The starting design was a 69-residue minibinder that laid two helices across several strands and neighbouring loops of its target, an N-acetyltransferase from Microbacteriaceae. None of these binders was made or assayed, and all structures and binding effects are predictions.

Target sequence: MRKQEPVADDADQTTSVTRNDDESRYEIWVGGTLAGFVAFRQKPGRLSFTHTLIEPEFEGLGLGSVLVRSALDDVVASGDTIVPYCTFVQSWLKRHPEFEGTVDWKPVQQ

Starting binder: SVADYRNLSPADRAESRREHLGWLYDFLERRGFRGDLGSLSARDRRTVESFLREHPDVRREFEAALRRQ

Computed backbone of the complex, before any changes:
Amino acid sequence: MRKQEPVADDADQTTSVTRNDDESRYEIWVGGTLAGFVAFRQKPGRLSFTHTLIEPEFEGLGLGSVLVRSALDDVVASGDTIVPYCTFVQSWLKRHPEFEGTVDWKPVQQ
Amino acid sequence: SVADYRNLSPADRAESRREHLGWLYDFLERRGFRGDLGSLSARDRRTVESFLREHPDVRREFEAALRRQ
């Protein structure tokens, strides 16, 4: 479910990524504030990424890449095939050819 | 982008559209949506509008479905 740890003072903000199955998304949190997410649809053995959003106040900080890397690592651990419908995830994968998860590009690269 | 979409077969474009609509309907259902985007929180409205801006074919289908309600 959601994982959130407040830090000791307001000068220290932690960044964490959690999987929220109730919302079918991976969420990135900064200092207790939801900064963005990458949404998915789960099917047996397959996980489709459909939408990535970073709130405007958090854009330009590299948080989308942190979020997607964490989400993709988690999906690899579960053994699911990734179907990257959203363009942010597609771009991340193209920039990281070393990624070793199973990716079905059929609906993206025909 | 439009270029990437144009490289898909008709069947693959339909599959992609179904997955995007599925996500949107799941998102809206969890929030008790009954056809009025004005009933959503400001954050959720921004999420829906961001999504629809990226997927004009999904927007057209979604809006047509709302008119049939």

On the binder's first helix, E19 formed salt bridges with target R41 and K43, hydrogen-bonded to S48 and rested against Y85. One turn along, binder W23 lay over target A39, R41 and T50, while D26 also paired with target R41. The second helix met target F37, H51, L53 and E55. Each variant was compared with the incumbent, the best design up to that point, and only improvements were carried forward.

The swap of F to N at position 27 was predicted to leave the target more weakly held. Neither residue made a lasting target contact from this first-helix site, so the contacts did not explain the loss. Asparagine favors helices poorly and may have unsettled the binder itself.

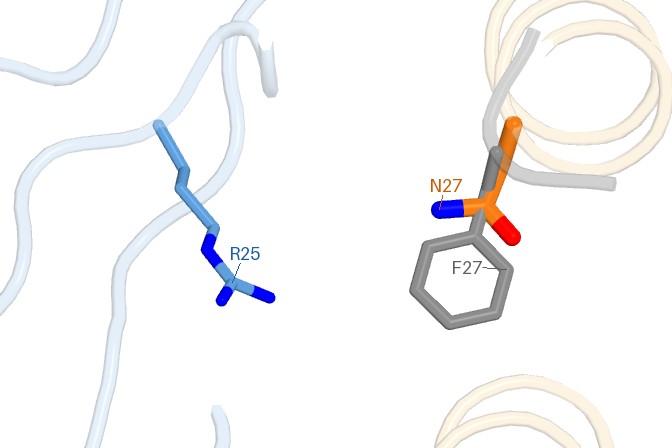
F to N at position 27 near target R25, with the old side chain gray, the new one orange and the target residue blue. Here and below, any dashes link polar atoms that lie close in one sampled model; the text counts only contacts that most of the models share.

For modelled binding, R to Q at position 18 was inconsequential. Both side chains only grazed target R41 from the first helix. Small shifts elsewhere, including a salt bridge from binder D4 to target K94, brought no net advantage.

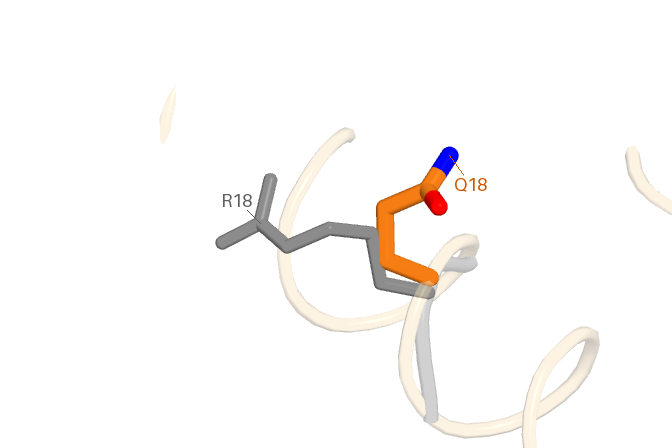
R to Q at position 18, with no target residue near enough to be drawn.

As a result of N to F at position 7, predicted affinity was neither gained nor lost. This loop position had no steady partner on the target, and the aromatic ring found none.

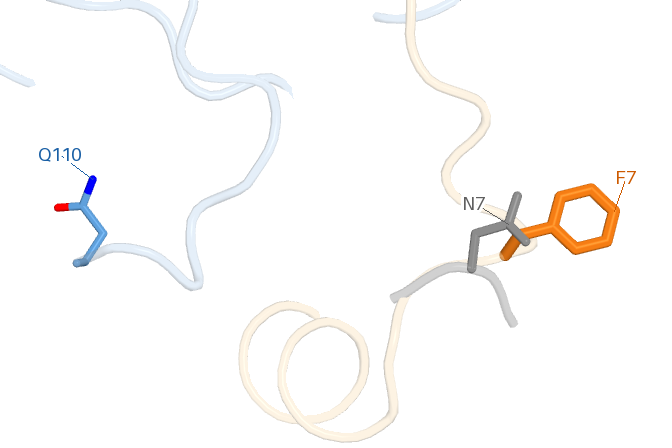
N to F at position 7, with target Q110.

With E to R at position 19, the binder became a far looser partner in the prediction. Glutamate had engaged target R41, K43, S48 and Y85, whereas the variant could not be placed reliably. A positive charge facing two basic residues probably turned attraction into repulsion.

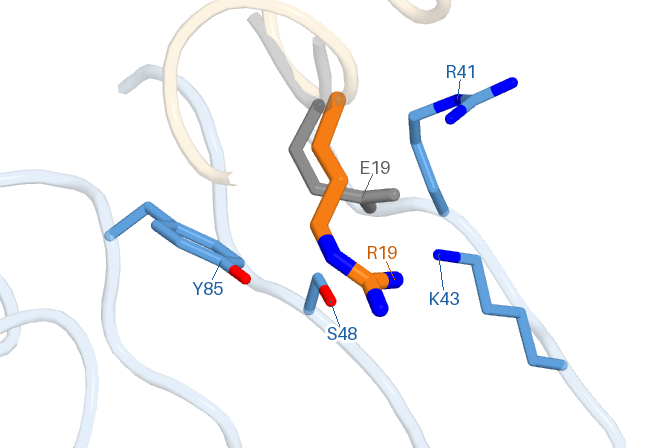
E to R at position 19, laid onto the earlier design's pose, with target R41, K43, S48 and Y85.

Were E to W at position 19 adopted, the target was expected to be held much more weakly. Again no dependable binding arrangement emerged. The indole could not replace the salt bridges, and its bulk may have been hard to accommodate.

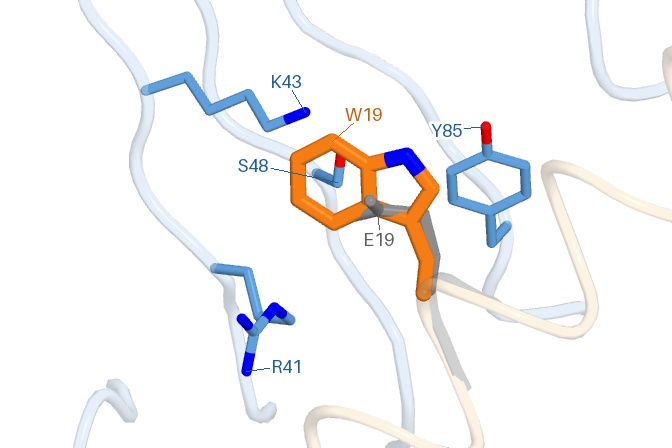
E to W at position 19, with target R41, K43, S48 and Y85.

For computed binding, R to Y at position 46 was beneficial, and this variant became the incumbent. On the second helix, arginine's salt bridge to target E55 gave way to tyrosine lying against target L53 and P56. Covering these nonpolar side chains was plausibly worth more than an ion pair competing with water, especially as binder R43 also paired with E55.

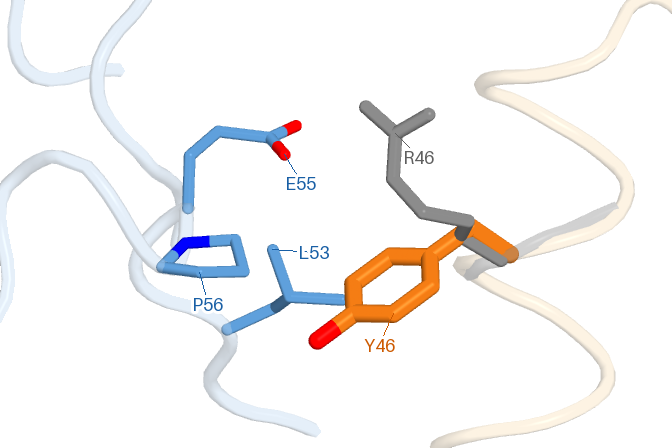
R to Y at position 46, with target L53, E55 and P56.

As a result of E to F at position 19, a great deal of predicted affinity was lost. The ring settled against target R41, S48, T50 and Y85, but without glutamate's salt bridges or hydrogen bond. Binder E15 also lost its hydrogen bond to target Y85, and new ones from binder S50 and E54 to target H51 did not compensate. Filling this site was evidently no substitute for matching its charge.

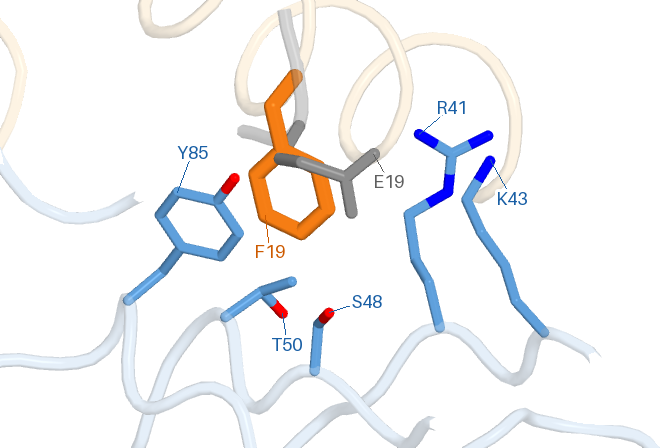
E to F at position 19, with target R41, K43, S48, T50 and Y85.

With N to K at position 7, the modelled binder was an essentially unchanged partner. Lysine, like asparagine, formed no persistent contact from this loop.

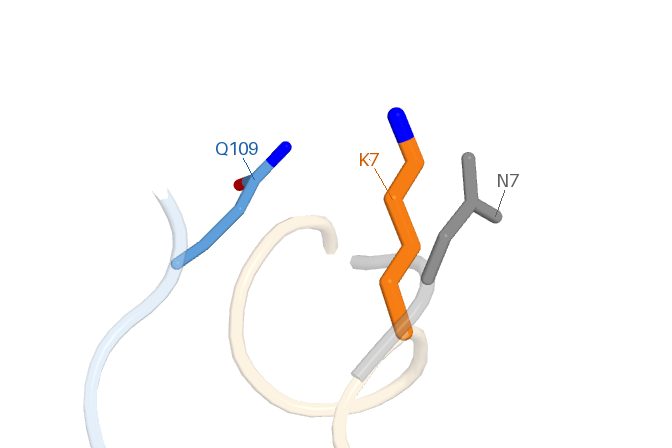
N to K at position 7, with target Q109.

The swap of H to V at position 20 was predicted to tighten the hold on the target, and it joined Y46 in the incumbent. Histidine had leaned on target T50 from the first helix, while valine met Y85. Binder W23 gained contact with target F37 and a hydrogen bond to the S24 backbone, and binder E15 exchanged its hydrogen bond to target Y85 for a salt bridge with target R46. The smaller, nonpolar side chain may have let its neighbours seat better.

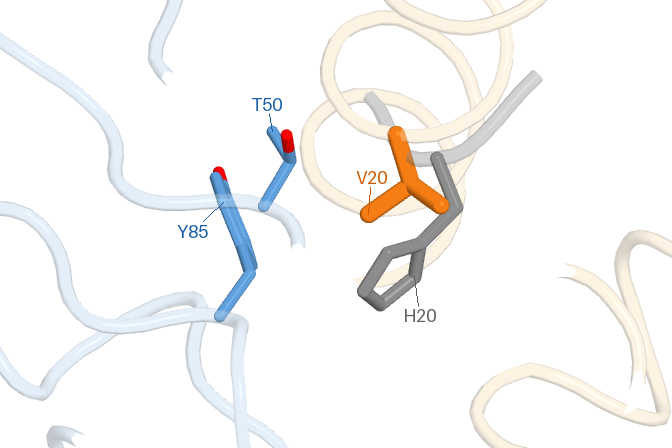
H to V at position 20, with target T50 and Y85.

For predicted binding, S to M at position 16 made little difference. Either residue touched target Y85 from the first helix. Binder L8 and E15 picked up target K106, while binder D12 and E15 let go of P107, apparently an even trade.

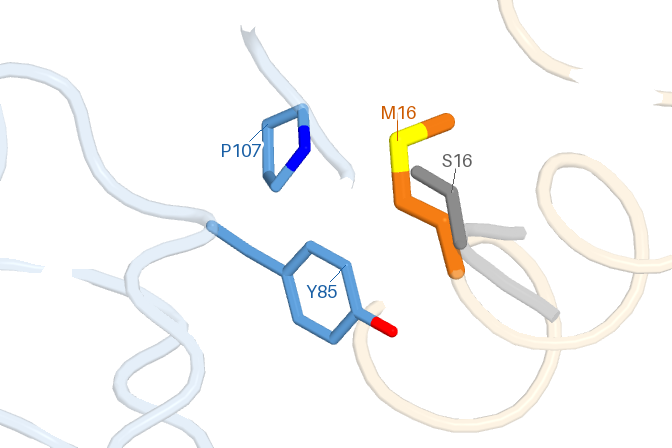
S to M at position 16, with target Y85 and P107.

Through F to L at position 51, computed affinity was gained, and the swap was kept. Both residues lay against target H51 from the second helix and hydrogen-bonded to it through their backbone. Farther away, binder E15 regained target Y85 and binder E19 pressed against R41, while binder V20 left Y85 and W23 left T50. The local contacts did not explain the gain, though leucine may have allowed a better overall fit.

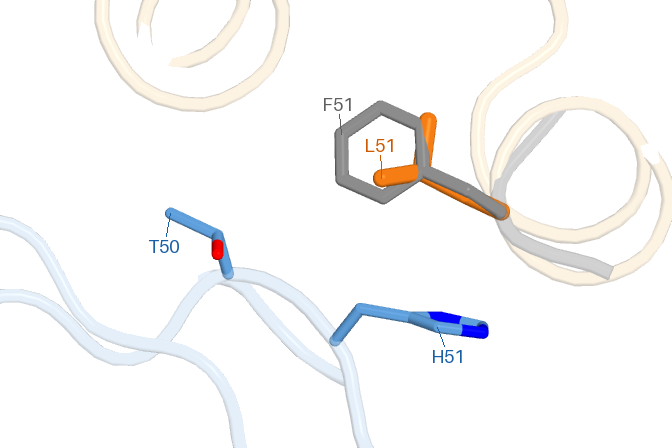
F to L at position 51, with target T50 and H51.

With R to I at position 30, the binder was expected to be about as tight a partner as before. This first-helix arginine had hydrogen-bonded to the backbones of target D22 and E23 and formed a salt bridge with E23, whereas isoleucine scarcely reached either. Those polar bonds perhaps only just repaid the cost of ordering and desolvating a long side chain.

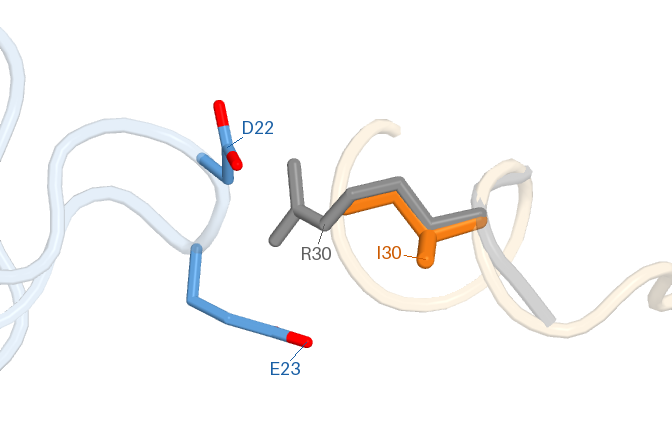
R to I at position 30, with target D22 and E23.

Were V to Q at position 2 adopted, the target was predicted to be held about equally tightly. Neither side chain engaged it steadily from the binder's N-terminal loop.

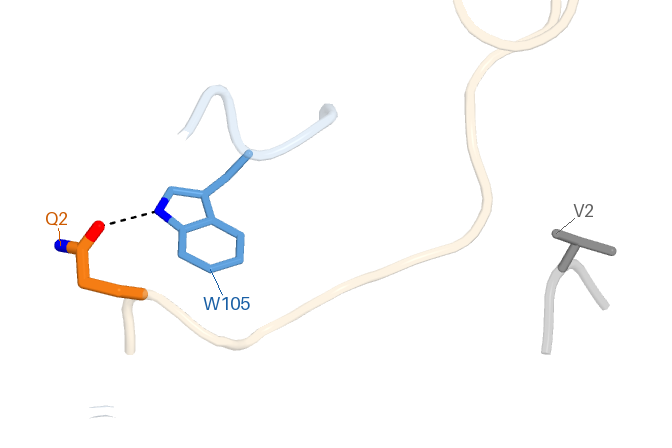
V to Q at position 2, with the old binder laid onto the new pose and target W105 shown.

For modelled binding, T to V at position 47 was neutral. Replacing a hydroxyl with a methyl group on the second helix preserved the contact with target F37 and added one with L53, seemingly too small a change to matter.

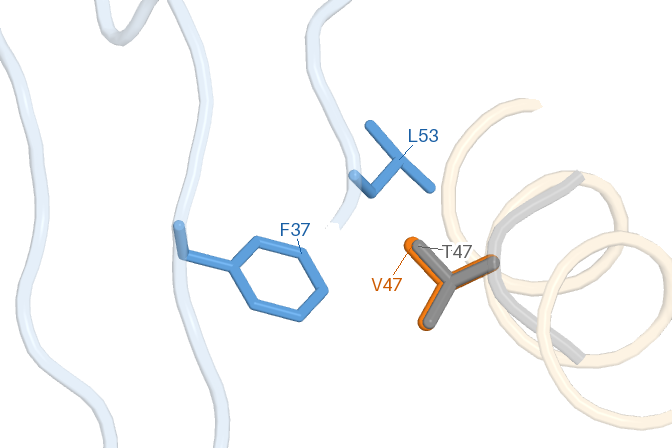
T to V at position 47, with target F37 and L53.

As a result of L to A at position 51, predicted affinity was lost. Alanine still touched target H51 and kept the backbone hydrogen bond. However, binder E15 and E19 eased away from target Y85 and R41 respectively, and binder W23 traded a hydrogen bond to the target E23 backbone for contact with T50 and H51. A methyl group was probably too small to support the arrangement that leucine allowed.

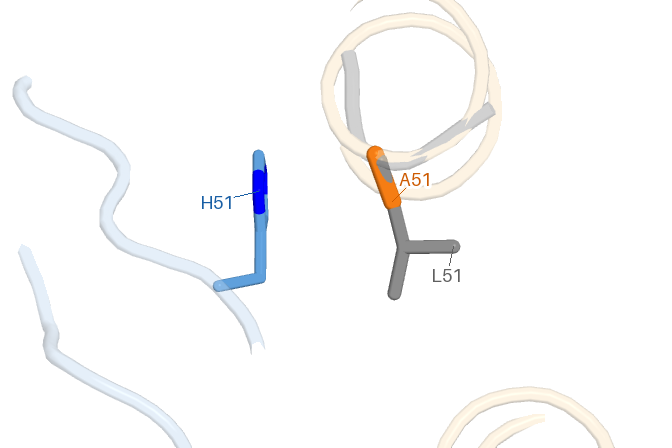
L to A at position 51, with target H51.

With L to Y at position 8, the computed partnership was neither tighter nor looser. Leucine had skimmed target K106, P107 and V108, and tyrosine rested more fully on K106. A contact between two loops may have been too mobile to contribute much.

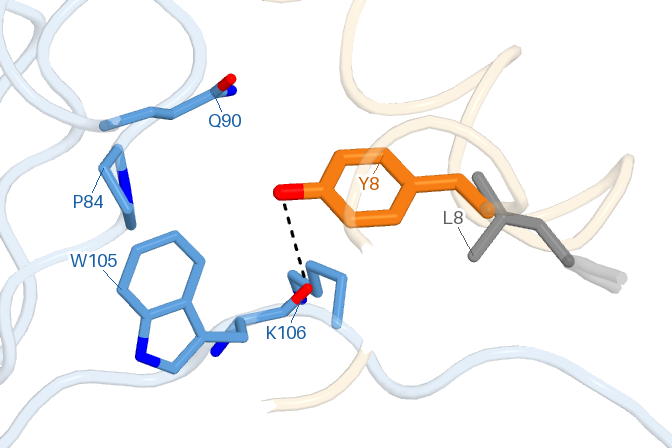
L to Y at position 8, with the old binder laid onto the new pose and target P84, Q90, W105 and K106 shown.

Tried again with L51 in place, S to M at position 16 was predicted to leave the hold on the target much the same. Methionine again met target Y85. Binder Y5 gained contacts with target P84, Y85 and Q90, but binder E15 no longer lay against Y85, and binder R43 lost its hydrogen bond to the target L34 backbone.

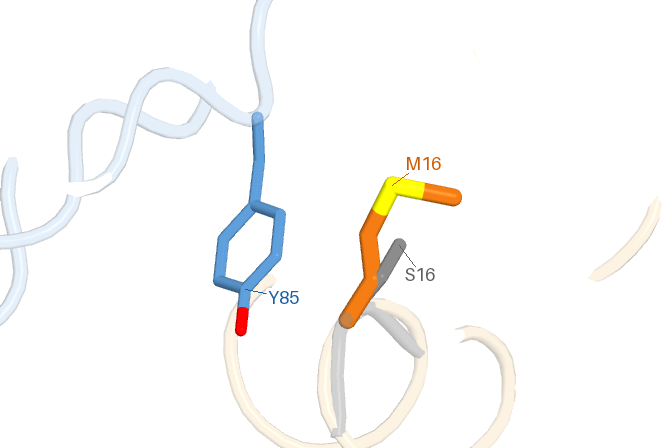
S to M at position 16, with target Y85.

For computed binding, R to T at position 43 was of little consequence. Threonine gave up the second helix's salt bridge to target E55 and its hydrogen bond to the L34 backbone, only brushing E55. As at position 46, pairing with this glutamate appeared dispensable.

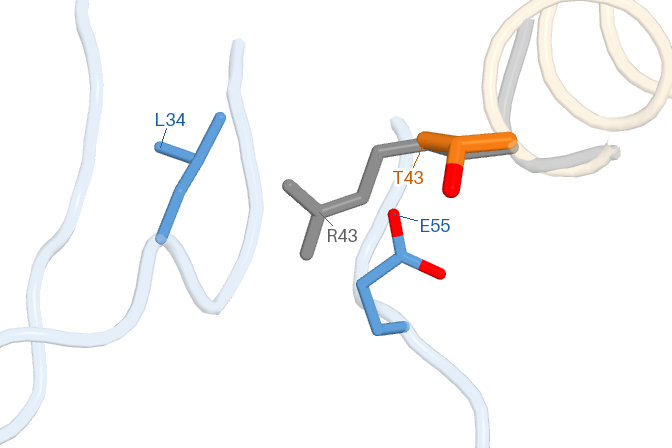
R to T at position 43, with target L34 and E55.

After R to K at position 30, predicted affinity stayed about level. Lysine kept the hydrogen bond to the target D22 backbone but lost the links to E23, in keeping with the earlier tolerance of isoleucine.

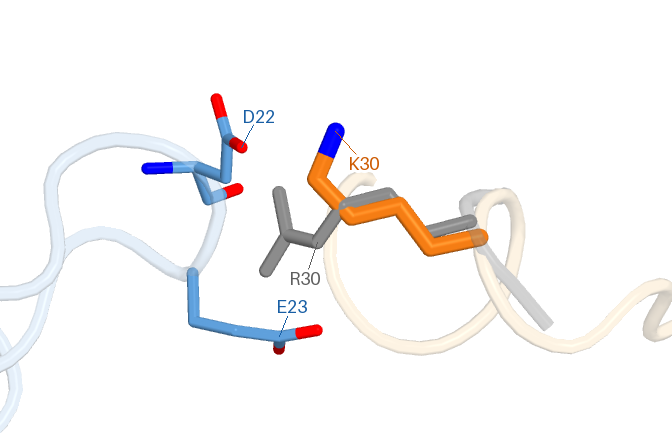
R to K at position 30, with target D22 and E23.

The best design combined R to Y at position 46, H to V at position 20 and F to L at position 51. It was predicted to bind far better than the starting design, with a confidently modelled interface.

Final binder: SVADYRNLSPADRAESRREVLGWLYDFLERRGFRGDLGSLSARDRYTVESLLREHPDVRREFEAALRRQ

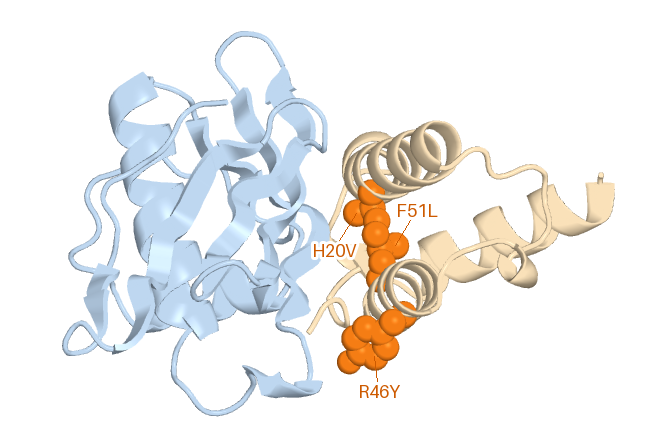
The whole final complex, with the target pale blue, the binder pale orange and the side chains that differ from the start as orange spheres.

Above all, the predictions favored keeping glutamate at binder position 19, facing target R41, K43, S48 and Y85. Every basic or aromatic replacement tried there was heavily penalized. They also favored a compact nonpolar residue at position 20, which ended up against target T50, a tyrosine at 46 to cover target L53 and P56, and a medium aliphatic side chain at 51 beside target H51, where leucine outdid both phenylalanine and alanine. Phenylalanine was preferred to asparagine at 27 despite having no steady target contact.

Binder W23 over target F37, A39 and R41, binder D26 paired with R41, and binder E54 against H51, C86 and T87 also helped form the final interface, although none was varied. The arginines at 30 and 43 were replaceable, and swaps at 16, 18, 47 and in the N-terminal loop offered no predicted gain. Overall, the predictions favored a matched charge at the target's basic site and well-sized side chains on the surfaces around it, while extra contacts alone did not reliably help.